# Side-chain swaps in a minibinder against a Bacteroidota PPC domain

The target was a PPC domain-containing protein from Bacteroidota, possibly one domain of a longer chain. Its site comprised the N-terminal strand, the loop after it, neighboring strands and part of a helix. All structures and binding outcomes here were computed, and none was measured in an assay.

Target sequence: MVVVRLKQHTDLLGGLKEAVQKEQIDNAVILSGIGSLTSYHLHVVDNNTFPTENVFFKDSIPVDLTSVNGYVFNGKVHAHINISDENMAIGGHLEPGSSVFTFAIITIGVFNDEINLNRFDDKYWK

Starting binder, 63 residues: MIVTLEVSEEKSLKEIAEEIEKALPGVKIVFNDDGSEYSYEQIEAITSLIARALGVQFILKRS

Here is the predicted structure of the unmutated complex.
């Protein structure tokens, strides 16, 4: 089990990637994450047919980070987040540019060497 | 599970993380600062967040 705490002004995605690289995590599940942000950047799909396009949401406003979920696929972080303030709540695929305000704390369950998530993030895999 | 941690203004987050890792085999704590200038209250708040993330209880002894 790995618990990651990111300090103020850390890029949420960049900090997660750095922790995964530092701890040499290959295959894992992101079990939970919470915190607060001064800015957010995330995307969702624009339709339900292939190929898909992304719709991006980005702003420099204070929000709560109410969830972080996802996986590490062969060293690659694939995270979805939810954020909220007094007016809205939105979620999607985590992008660079989501900056930590107070802290972010993320719990990661690391799989042993027998578990291989290679291609689990391949959206064209049949 | 209950873990007793000795906390003071002289201890860094790194030293406290090492105590937690020794008490909880199979746990790794990763952070991106050394925390050398935290007050007792800040250390208490940070360790409470870690305890919640791990589903354990820490008893802090101020020294």

At the start, the binder's second strand paired through its backbone with target Met1, Val3 and Arg5. The following loop reached target Arg5, Leu6, Lys7 and Thr10, while the binder's second helix lay against target Val3, Arg5, Phe103 and Ile105. Each round applied swaps to the best binder so far, called the reference.

## Round 1: D33Q/A53N

The D33Q/A53N variant showed essentially unchanged predicted binding. In the binder's loop, Gln33 replaced a salt bridge to target Arg5 with a hydrogen bond and lost contact with target Lys7. In the second helix, Asn53 left target Ile105 and hydrogen-bonded to target Ser32 and Thr107. Gains may have offset losses, but the swaps were not separated. Neither was kept.

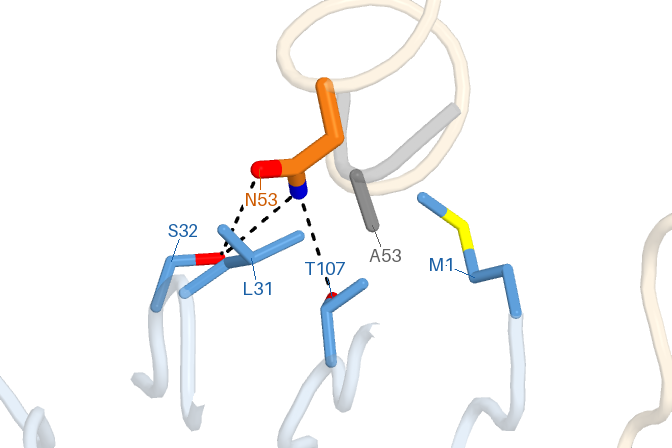
A53N near target Met1, Leu31, Ser32 and Thr107, with the old binder overlaid on the new pose, the old side chain gray, the new one orange and target residues blue. These views use one predicted model apiece and draw its polar contacts as dashes; the discussion ignores those that don't recur across predictions.

## Round 2: I2T

Predicted affinity following I2T stayed near that of the reference. This position in the binder's first strand made no steady target contact as either residue, which probably explained the indifference. Ile2 stayed.

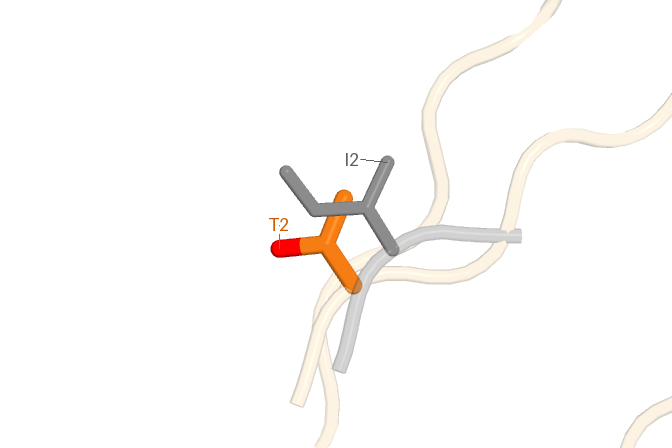
I2T, with no target residue near enough to be drawn.

## Round 3: I29V/N32P

The binder bearing I29V/N32P was predicted to engage the target less tightly than the reference. No reliable complex emerged. Binder Ile29, in the second strand, had only grazed target Val3, whereas loop residue Asn32 had touched target Leu6 and hydrogen-bonded to Thr10 and the Lys7 backbone. Proline lacks both a polar side chain and a backbone NH, making it the likelier cause, though it was not tested alone. Both swaps were dropped.

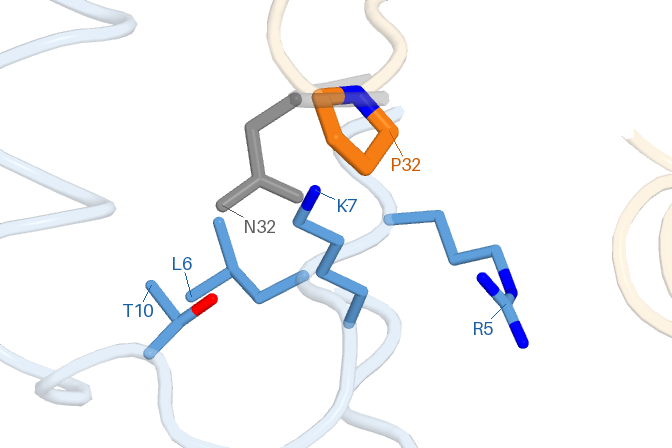
N32P beside target Arg5, Leu6, Lys7 and Thr10.

## Round 4: S48G

Introduced into the binder, S48G roughly conserved predicted affinity. Neither residue at this second-helix position held a target contact, and glycine's usual cost to a helix did not show. The reference stood.

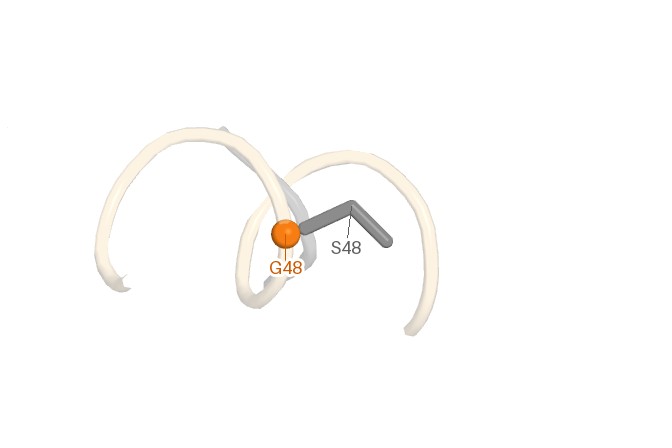
S48G, with no target residue within drawing range.

## Round 5: K28T

Per the model, binding after K28T moved neither up nor down appreciably. Thr28 kept the binder strand's backbone hydrogen bonds to target Met1 and Val3 but gave up contact with target Glu23. The backbone seemed to matter more than the side chain here. Lys28 was retained.

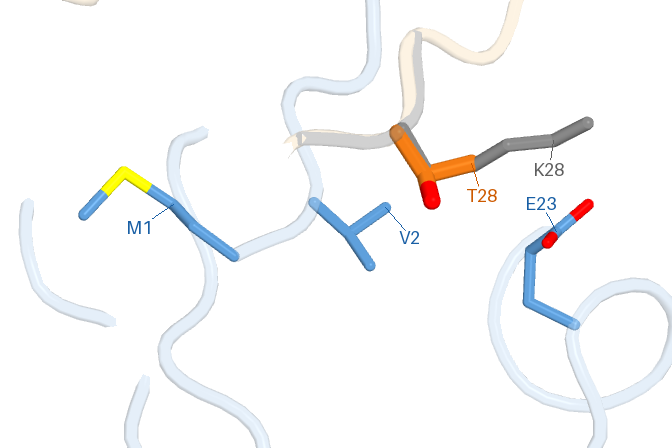
K28T beside target Met1, Val2 and Glu23.

## Round 6: V30A/S39D

The modeled complex suggested that V30A/S39D greatly tightened binding. In the binder's second strand, Ala30 lost valine's contacts with target Val4 and Ala19, but still touched Glu23 and paired with Val3 and Arg5. Binder loop position 39 had no steady target contact before or after.

Elsewhere, binder Asn32 and Glu37 gained hydrogen bonds involving the backbone at target Arg5, which binder Ile46 no longer touched, and binder Glu41 reached target Phe103. A smaller side chain may have let the strands settle together, although neither swap was isolated. This variant became the reference.

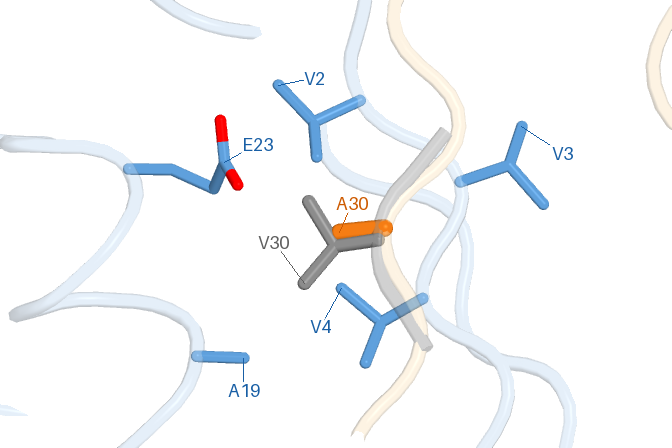
V30A among target Val2, Val3, Val4, Ala19 and Glu23.

## Round 7: V27Y/D33Q

The V27Y/D33Q variant showed much poorer predicted binding. Its placement on the target was uncertain. Binder Val27, in the second strand, had brushed target Met1, and tyrosine may have been too bulky there. Gln33 removed the charge facing target Arg5, a change tolerated in round 1 alongside different residues. The cause remained unresolved, and both swaps were discarded.

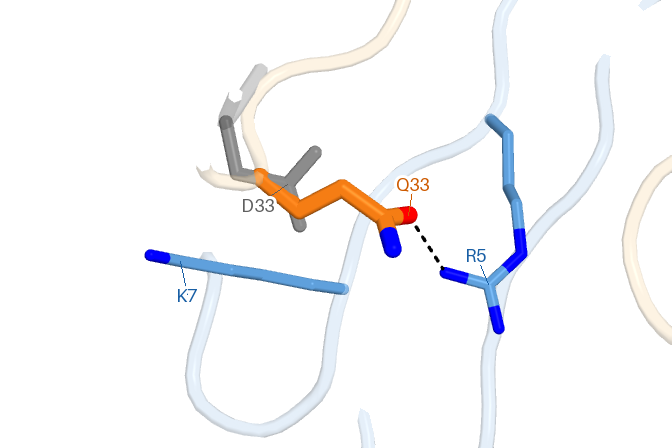
D33Q beside target Arg5 and Lys7.

## Round 8: K28G/I50L

Predicted affinity following K28G/I50L fell sharply from the reference. The model gave no dependable arrangement. Binder Lys28 had paired with target Met1 and Val3, while second-helix Ile50 had rested on target Val3. Unlike the threonine tolerated earlier, glycine tends to destabilize strands, but leucine's different shape could also have disturbed packing. Neither swap went forward.

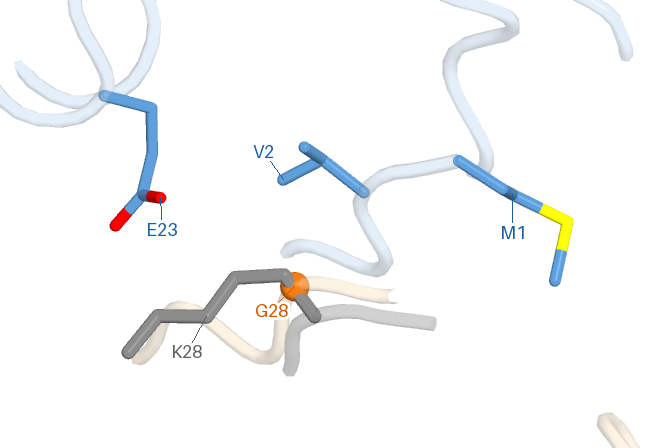
K28G near target Met1, Val2 and Glu23.

## Round 9: K28T/L49R

The binder bearing K28T/L49R was predicted to engage the target far less tightly than the reference. It could not be placed with confidence. Binder Leu49, in the second helix, had nestled against target Ile34, Ile105 and Thr107, a largely nonpolar patch ill suited to a charge. Because K28T had been neutral in the starting binder, arginine was the stronger suspect. The pair was rejected.

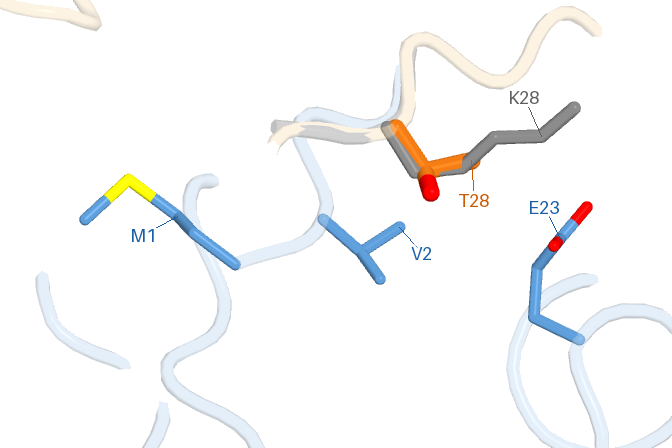
K28T next to target Met1, Val2 and Glu23.

## Round 10: L54F

Introduced into the binder, L54F compromised predicted affinity. Both residues, late in the second helix, touched target Met1, so the contacts did not explain the decline. The rigid ring may have fitted less well. Leu54 stayed.

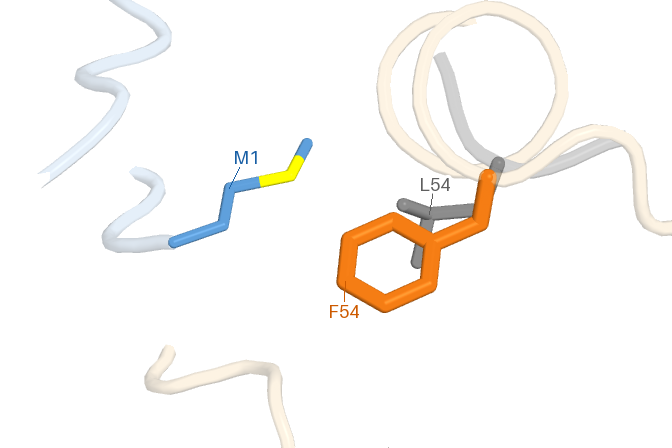
L54F beside target Met1.

## Round 11: A53E

Per the model, binding after A53E moved upward from the reference. Binder Ala53 had touched only target Met1, and the longer glutamate also reached target Leu31. Binder Ile50 gained contact with target Met1, while binder Lys28 turned its contact with target Glu23 into a salt bridge. Glu53 formed no salt bridge itself, so added packing and these adjustments were the plausible explanation. The swap was carried forward.

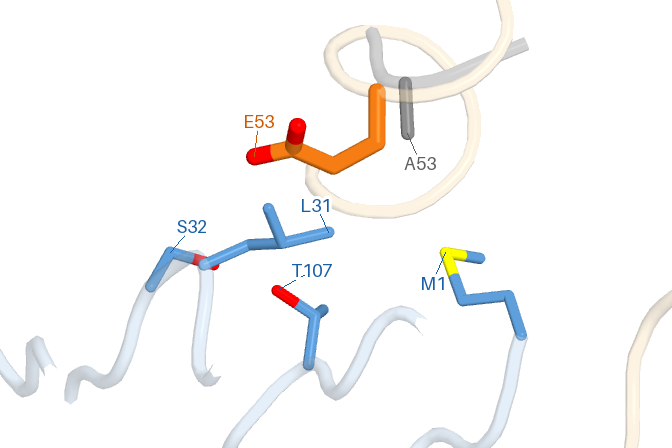
A53E among target Met1, Leu31, Ser32 and Thr107.

## Round 12: D33H

The modeled complex suggested that D33H greatly loosened binding. No trustworthy binding geometry was found. Binder Asp33 had formed a salt bridge with target Arg5 and leaned on Lys7. As a lone swap, this showed the position's sensitivity: a bulkier, mostly neutral ring probably suited these basic neighbors less than a compact carboxylate. Asp33 was retained.

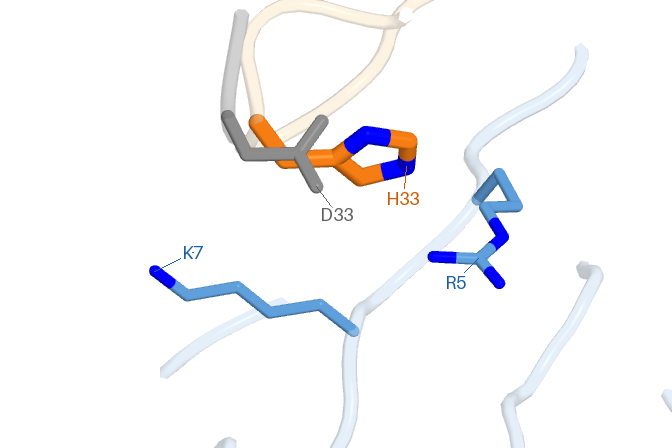
D33H near target Arg5 and Lys7.

## Round 13: G26L/D33A

The G26L/D33A variant showed far poorer predicted binding. The resulting complex was too uncertain to interpret. Binder Gly26, in the loop before the second strand, had hydrogen-bonded to the target Met1 backbone, and leucine may have strained that turn. Ala33 could offer target Arg5 no polar side chain. Either could have been responsible, and both were dropped.

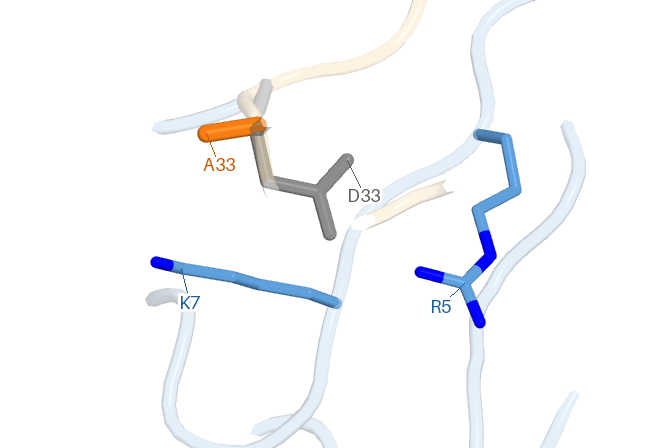
D33A next to target Arg5 and Lys7.

## Round 14: L13Q/F31I

Predicted affinity following L13Q/F31I decreased steeply against the reference. Binder position 13, in the first helix, still skimmed target Arg5, and position 31, in the second strand, still lay against it. The contacts offered little explanation. Losing a hydrophobic leucine and an aromatic ring might have disturbed the binder's own core. The reference was unchanged.

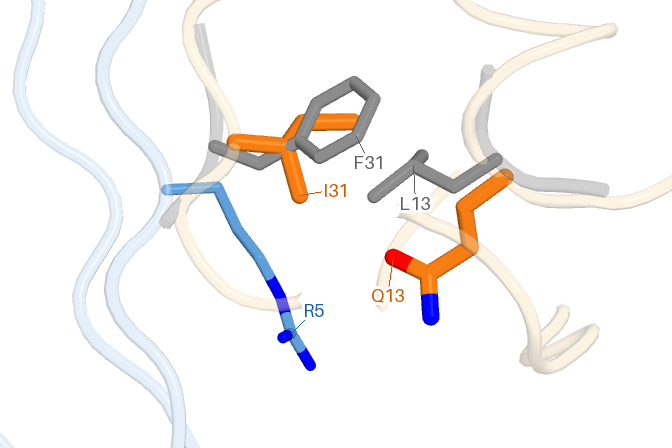
F31I and L13Q near target Arg5.

## Round 15: G26T/D33E

The binder bearing G26T/D33E was predicted to engage the target much less tightly than the reference. Yet binder Thr26 kept the backbone bond to target Met1, and Glu33 kept both the Arg5 salt bridge and the Lys7 contact. Binder Lys28 did lose its salt bridge with target Glu23. Strain in either loop was possible, and preserving the charge at 33 was evidently not enough. Neither swap was kept.

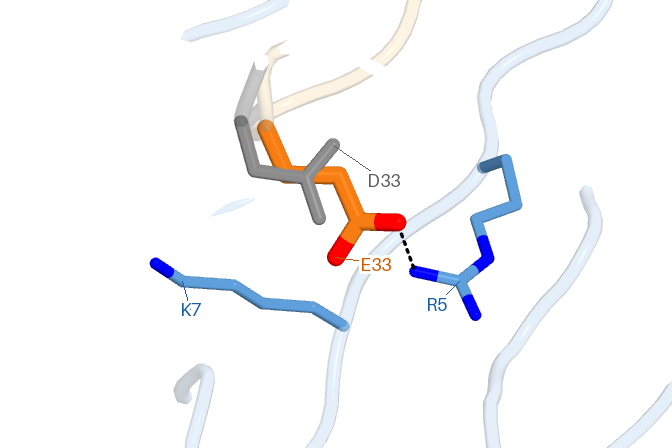
D33E beside target Arg5 and Lys7.

## Round 16: F31E/E53H

Introduced into the binder, F31E/E53H severely compromised predicted affinity. Binder Glu31 added a salt bridge to target Arg5, and His53 kept target Met1 and Leu31 while hydrogen-bonding to Ser32 and Thr107. Binder Val27 lost contact with target Met1. The extra polar bonds may not have repaid the loss of binder Phe31, consistent with round 14, though neither round isolated it. Both swaps were discarded.

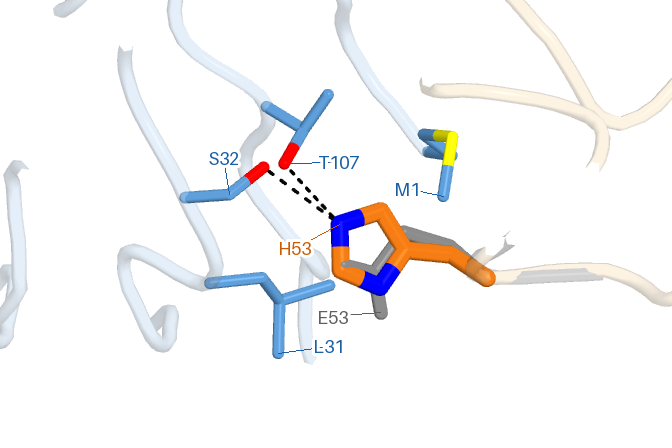
E53H among target Met1, Leu31, Ser32 and Thr107.

## Round 17: R52S

Per the model, binding after R52S stayed about level with the reference. The short serine in the binder's second helix lost arginine's hydrogen bond to target Ser32, which apparently contributed little. Arg52 remained.

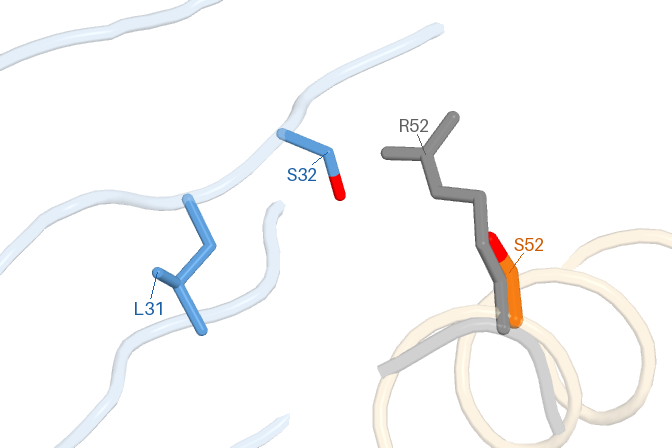
R52S near target Leu31 and Ser32.

## Round 18: E10R/E15D

The modeled complex suggested that E10R/E15D tightened binding. Neither binder position, 10 in a loop or 15 in the first helix, held a steady target contact before or after. The gain was therefore unexplained, though altered surface charge or local conformation could have contributed. Both swaps entered the reference.

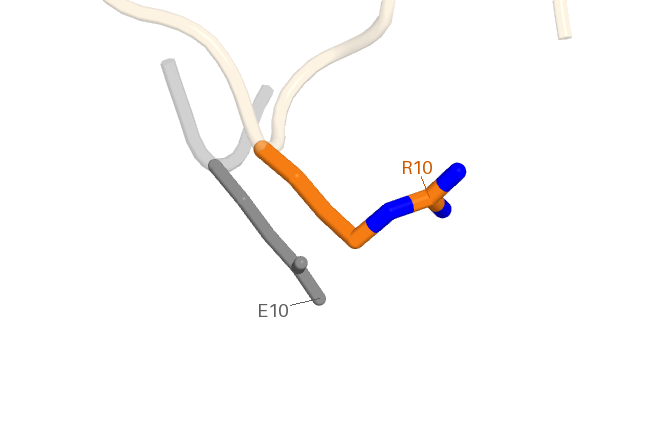
E10R, with no target residue close enough to be shown.

## Round 19: L49H

The L49H variant showed much poorer predicted binding. Binder His49 still touched target Ile105 but lost Ile34 and Thr107. Binder Val27, Phe31 and Asp33 also lost packing against target Met1, Arg5 and Lys7, respectively, despite some new contacts elsewhere. Together with round 9, this suggested that the patch disfavored polar side chains. Leu49 stayed.

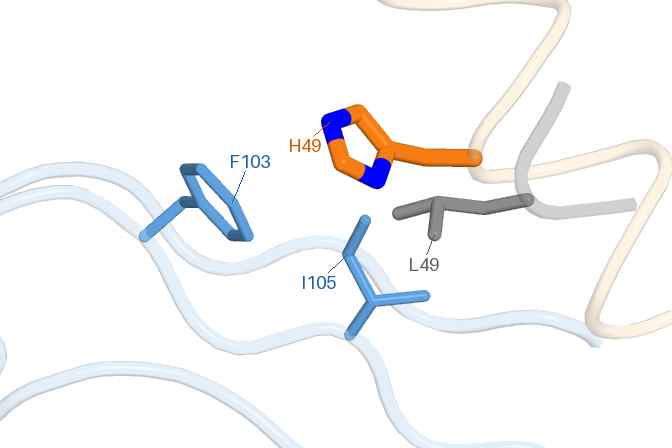
L49H near target Phe103 and Ile105, with the old binder overlaid on the new pose.

## The resulting binder

The best design overall came from round 18 and carried E10R/E15D/V30A/S39D/A53E. It was predicted to bind far better than the starting binder, with a confidently modeled interface.

Final sequence: MIVTLEVSERKSLKDIAEEIEKALPGVKIAFNDDGSEYDYEQIEAITSLIARELGVQFILKRS

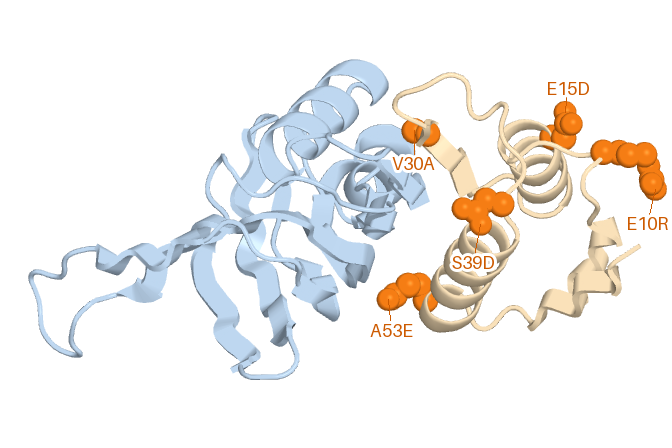
The whole final complex, with the target pale blue, the binder pale orange and side chains differing from the start as orange spheres.

## What this target wants from a binder

The predictions favored backbone pairing with target Met1, Val3 and Arg5 through binder positions 26, 28, 30 and 32. The preferred design had glycine at 26, a strand-compatible residue at 28 and a small alanine at 30. Around target Arg5, Lys7 and Thr10, it had aromatic Phe31, hydrogen-bonding Asn32 and short, acidic Asp33. Most of these preferences rested on paired swaps and remained tentative.

On the binder's second helix, single swaps favored leucine at 49 against target Ile34, Ile105 and Thr107, glutamate's reach at 53 toward Met1 and Leu31, and leucine over phenylalanine at 54. Binder Glu41, Gln42 and Ala45 covered target Phe103, while Ile46 and Ile50 added nonpolar packing.

The predictions argued against histidine at binder position 33, polar residues at 49 and, less certainly, proline at 32, glycine at 28 or replacing Gly26 and Phe31. Added polar bonds did not reliably improve predicted binding, so the advantage seemed to lie in a well-seated strand beside a closely packed helix.